Interviewer: The target is human Pleckstrin homology-like domain family B member 1 (PHLDB1): SKVCRGYLVKMGGKIKSWKKRWFVFDRLKRTLSYYVDKHETKLKGVIYFQAIEEVYYDHLRSAAKKRFFRFTMVTESPNPALTFCVKTHDRLYYMVAPSAEAMRIWMDVIVTGAE

The starting nanobody is: EVQLVESGGGLVQPGGSLRLSCAASGFTFDDYYMSWVRQAPGKGLEWIGRIYSGGSTSYNPSLKSLVTISRDNSKNTLYLQMNSLRAEDTATYYCARELYFKRTDSSGKTTYYMDVWGQGTTVTVSS

All structures and binding outcomes here are computed predictions, not laboratory measurements.

Numbering sequentially along each chain, what do the binder replacements D31L and Y100K do in the first trial?

Designer: The calculation disfavors them. CDR1 loses an acid and CDR3 gains a positive charge, but the binder is not reliably placed before or after, so contacts cannot explain why.

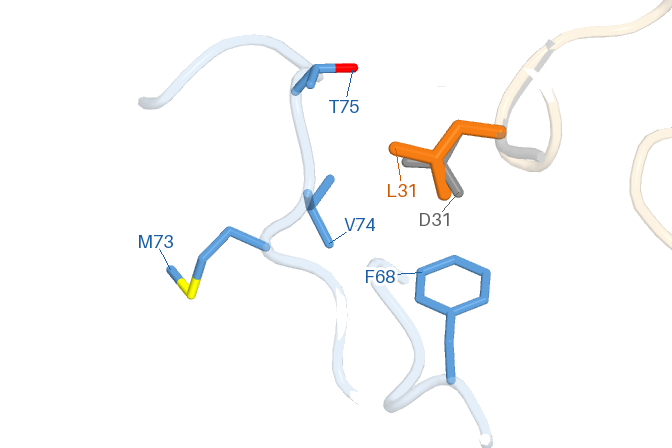
D31L is shown near target Phe68 and Met73, with the old binder laid onto the new pose, the old side chain gray, the new one orange and target residues blue. Throughout, dashed lines are the polar contacts of just the one model drawn; only those that persist from model to model count as bonds in the text.

Interviewer: What about G54Y in CDR2?

Designer: The modelled interface is about as good as before, so the parent sequence stays. Where the glycine had no dependable placement, the tyrosine rests against target Glu101 and Ile105, and its backbone hydrogen-bonds to target Asp108.

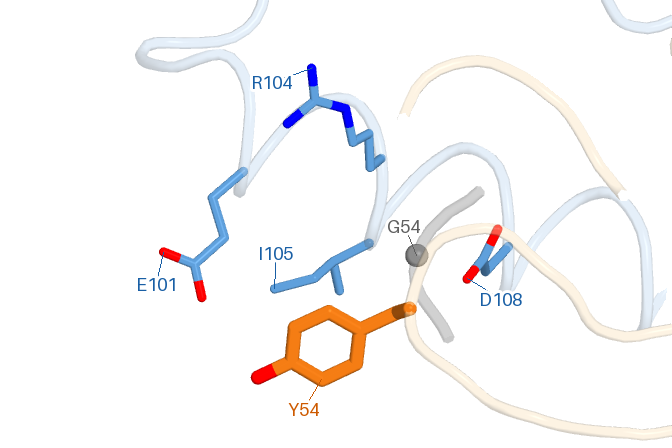
G54Y is shown with target Glu101, Arg104, Ile105 and Asp108.

Interviewer: And F101L in CDR3?

Designer: It is disfavored and dropped. An aromatic ring gives way to a smaller aliphatic group, but both poses are too uncertain to supply a reason.

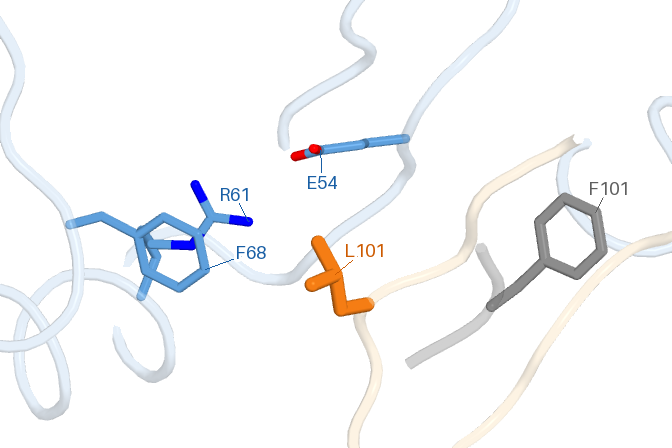
F101L is shown near target Glu54, Arg61 and Phe68, with the old binder laid onto the new pose.

Interviewer: How do Y113A, M114F and V116I fare together?

Designer: The calculation is indifferent, and none is kept. Reshuffling side-chain bulk at the end of CDR3 leaves the binder without a settled pose.

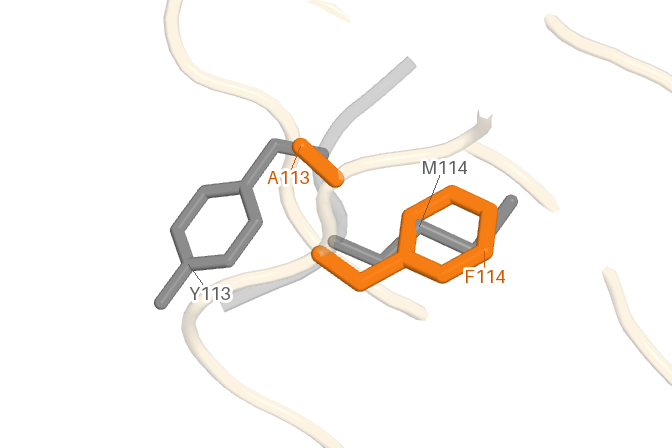
Y113A and M114F are shown with no target residue close enough to draw.

Interviewer: What does Y33W do in CDR1?

Designer: It is neither favored nor disfavored, so the parent sequence stands. The tyrosine had no reliable contacts, while the larger tryptophan lies against Met107 and Val111 on a target helix and hydrogen-bonds to its Asp108.

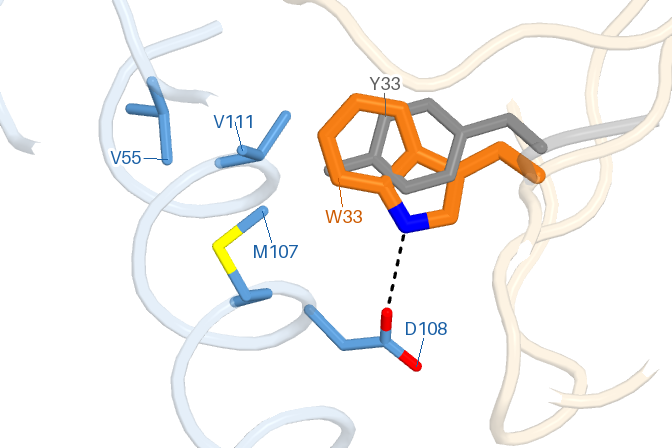
Y33W is shown with target Val55, Met107, Asp108 and Val111.

Interviewer: The next trial combines D31L, Y33W, S53T, G54R and L99I. What happens?

Designer: The modelled interface improves greatly, and this becomes the parent sequence. An uncertain pose gives way to a defined one. Binder Leu31 touches target Met103, while binder Trp33 spans the target's strand residues Val55 and Tyr57 and helix residues Met107 and Val111. Binder Thr53 hydrogen-bonds to target Asp108 and the backbone of target Arg104, and binder Arg54 leans on target Ile105. In CDR3, Ile99 pairs backbones with target Tyr57 and contacts target Leu60.

No single replacement can take the credit. Y33W alone was neutral, so these contacts may need to work together.

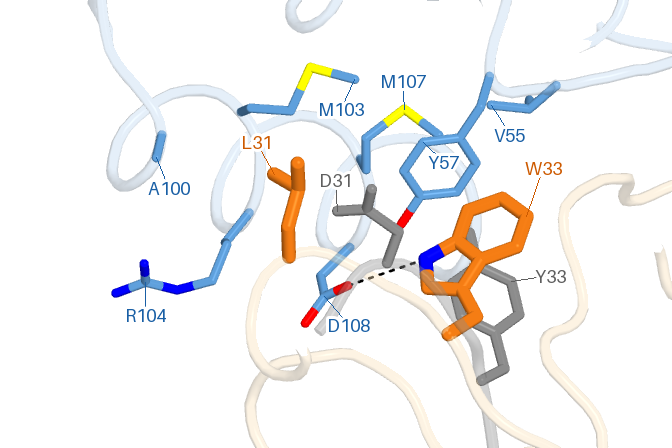
D31L and Y33W are shown with target Val55, Tyr57, Met103, Met107 and Asp108.

Interviewer: What comes of E98D, Y100K and T104N in CDR3?

Designer: The calculation strongly favors them, and all are carried forward. Binder Tyr100 hydrogen-bonded to target Glu54. The lysine keeps the packing against target Glu54 and Tyr56 and forms a salt bridge with that glutamate, which binder Phe101 now touches too. Binder position 98 only grazes target Tyr57 either way, and binder position 104 makes no lasting contact.

The charge pair is a plausible cause, though it is not isolated. Y100K was also in the disfavored first trial, so its value may depend on the surrounding sequence.

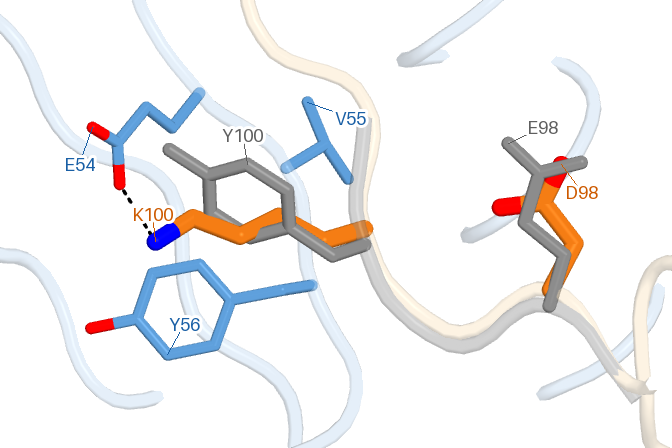
Y100K and E98D are shown with target Glu54, Val55 and Tyr56.

Interviewer: And I99V with D115Q, in the same loop?

Designer: The modelled interface deteriorates sharply, so both are discarded. Binder Ile99 packed and paired backbones with target Tyr57, while binder Asp115 merely brushed target His59. Afterwards, no reliable pose remains. The shorter valine may support the pairing less well, or the lost charge may unsettle the loop.

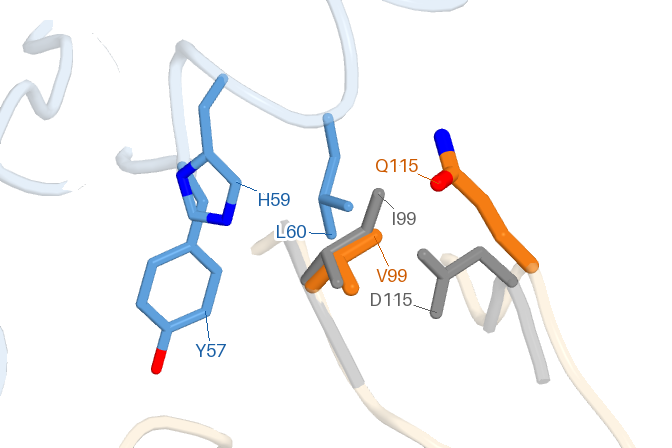
I99V and D115Q are shown with target Tyr57, His59 and Leu60.

Interviewer: What does T53S do in CDR2?

Designer: It is disfavored, and threonine stays. Serine still touches target Arg104 and keeps a backbone hydrogen bond to target Asp108, but loses the side-chain hydrogen bonds to both and the packing against Asp108. Threonine's methyl group probably adds contact and helps orient the hydroxyl.

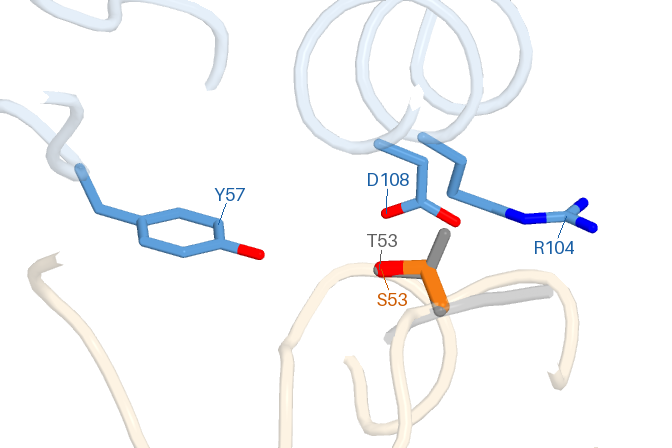
T53S is shown with target Tyr57, Arg104 and Asp108.

Interviewer: And S58N, further along CDR2?

Designer: The modelled interface holds level, so the replacement is left behind. Serine scarcely reached target Glu115, whereas asparagine hydrogen-bonds to it. That bond may only repay the cost of displacing water.

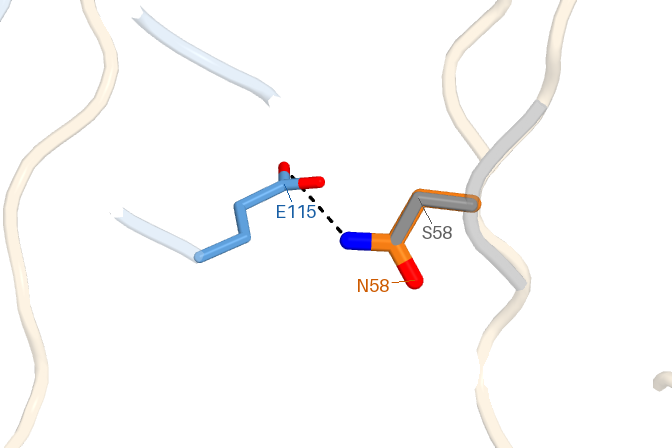
S58N is shown with target Glu115.

Interviewer: How about K102I and Y112W in CDR3?

Designer: The pair is favored and enters the parent sequence. The isoleucine lies against target Glu54, as the lysine did. Binder Tyr112 had no persistent contact, but the tryptophan reaches target Val111 and Glu115. Its broader ring may help, or isoleucine may suit the extended backbone; this trial cannot separate them.

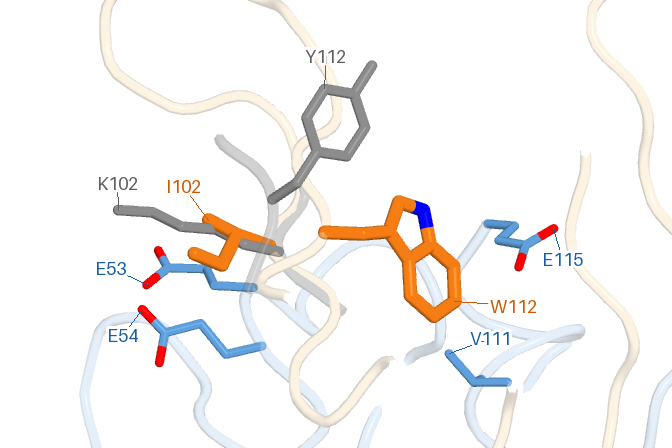
K102I and Y112W are shown with target Glu53, Glu54, Val111 and Glu115.

Interviewer: What follows from D105P in CDR3?

Designer: The calculation shows no real preference, and the parent sequence is retained. Proline meets target Glu53, where aspartate made no stable contact, but binder Arg103 loses its hydrogen bond to the backbone of target Phe49. The two changes may cancel.

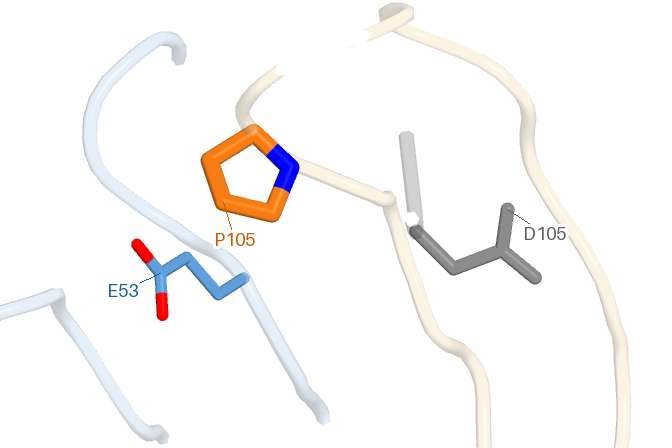
D105P is shown with target Glu53, with the old binder laid onto the new pose.

Interviewer: And S107T with W112Y?

Designer: The modelled interface neither improves nor deteriorates, and neither is adopted. Binder position 107 has no regular target contact either way. The tyrosine retains the tryptophan's contact with target Val111 and hydrogen-bonds to target Glu115. Either ring seems workable, which cautions against crediting tryptophan alone for the earlier gain.

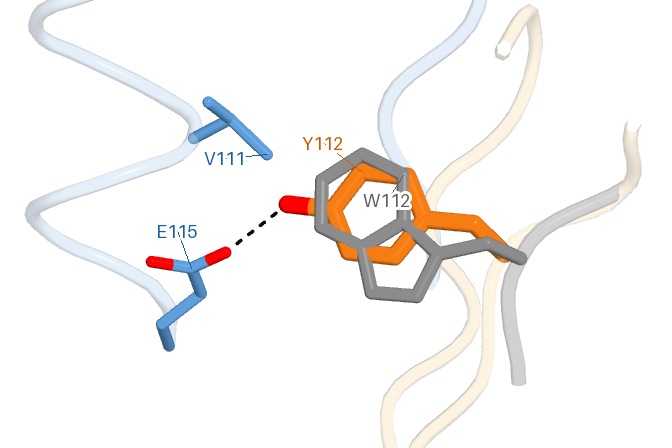
W112Y is shown with target Val111 and Glu115.

Interviewer: What does F101R do?

Designer: It is heavily disfavored, so phenylalanine remains. The ring nestled among target Val55, Val111, Ala114 and Glu115. Arginine keeps the backbone pairing with Val55 and gains a salt bridge to Glu115, but of that packing only the Val111 contact survives. Binder Leu31, Tyr52 and Arg54 also lose contacts. A charge pair apparently cannot make up for covering this largely nonpolar patch.

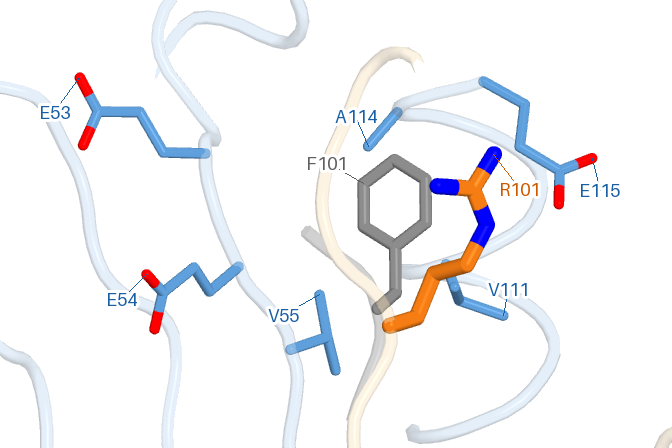
F101R is shown with target Val55, Val111, Ala114 and Glu115.

Interviewer: What about R103K together with D105P?

Designer: The modelled interface improves slightly, and both are kept. Like the arginine, binder Lys103 pairs backbones with target Glu53 and hydrogen-bonds to the backbones of target Phe49 and Ala114. It gives up the bond to target Ile52 and the packing against Glu53, which binder Pro105 now touches. Since D105P alone was neutral, the small gain probably comes from the lysine or the combination.

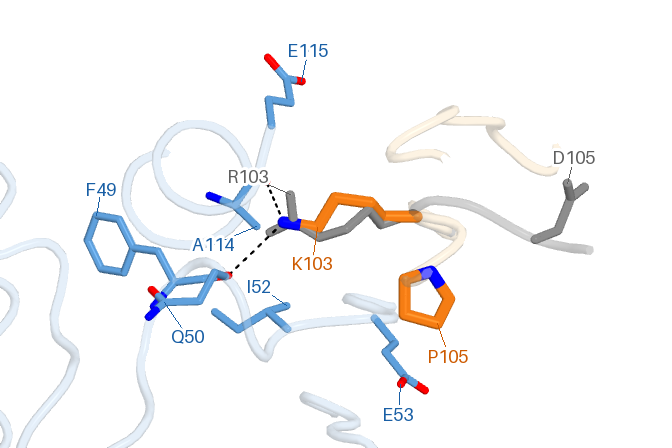
R103K and D105P are shown with target Phe49, Ile52, Glu53 and Ala114.

Interviewer: Which design comes out best overall?

Designer: That last one, which the calculation favors far above the start and places with confidence: EVQLVESGGGLVQPGGSLRLSCAASGFTFDLYWMSWVRQAPGKGLEWIGRIYTRGSTSYNPSLKSLVTISRDNSKNTLYLQMNSLRAEDTATYYCARDIKFIKNPSSGKTTWYMDVWGQGTTVTVSS

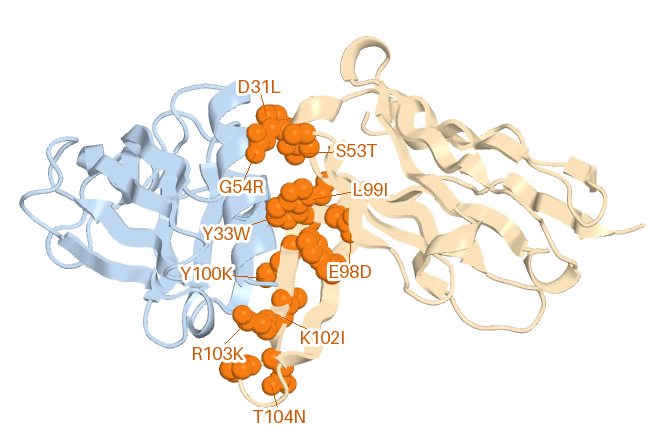
The final complex is shown with the target pale blue, the binder pale orange and side chains that differ from the start as orange spheres.

Interviewer: What does this target want from a binder?

Designer: The predictions favor a CDR3 that runs along the target's strand, with binder positions 99, 101 and 103 pairing backbones with target Tyr57, Val55 and Glu53. Large aromatics at binder positions 33 and 101 cover the nonpolar surface between that strand and the helix bearing target Val111, flanked by binder Leu31, Ile99 and an aromatic at 112.

Among polar contacts, the favored designs set binder Lys100 against target Glu54, binder Thr53 and Arg54 against target Asp108, and a basic side chain at binder position 103 against target backbone. Many of these arrived in groups, so the clearest individual evidence is for binder Phe101 and Thr53.

The predictions argue against arginine at binder position 101, serine at 53, and I99V combined with D115Q. They also suggest that an extra hydrogen bond or salt bridge is no sure gain, especially when it costs nonpolar packing.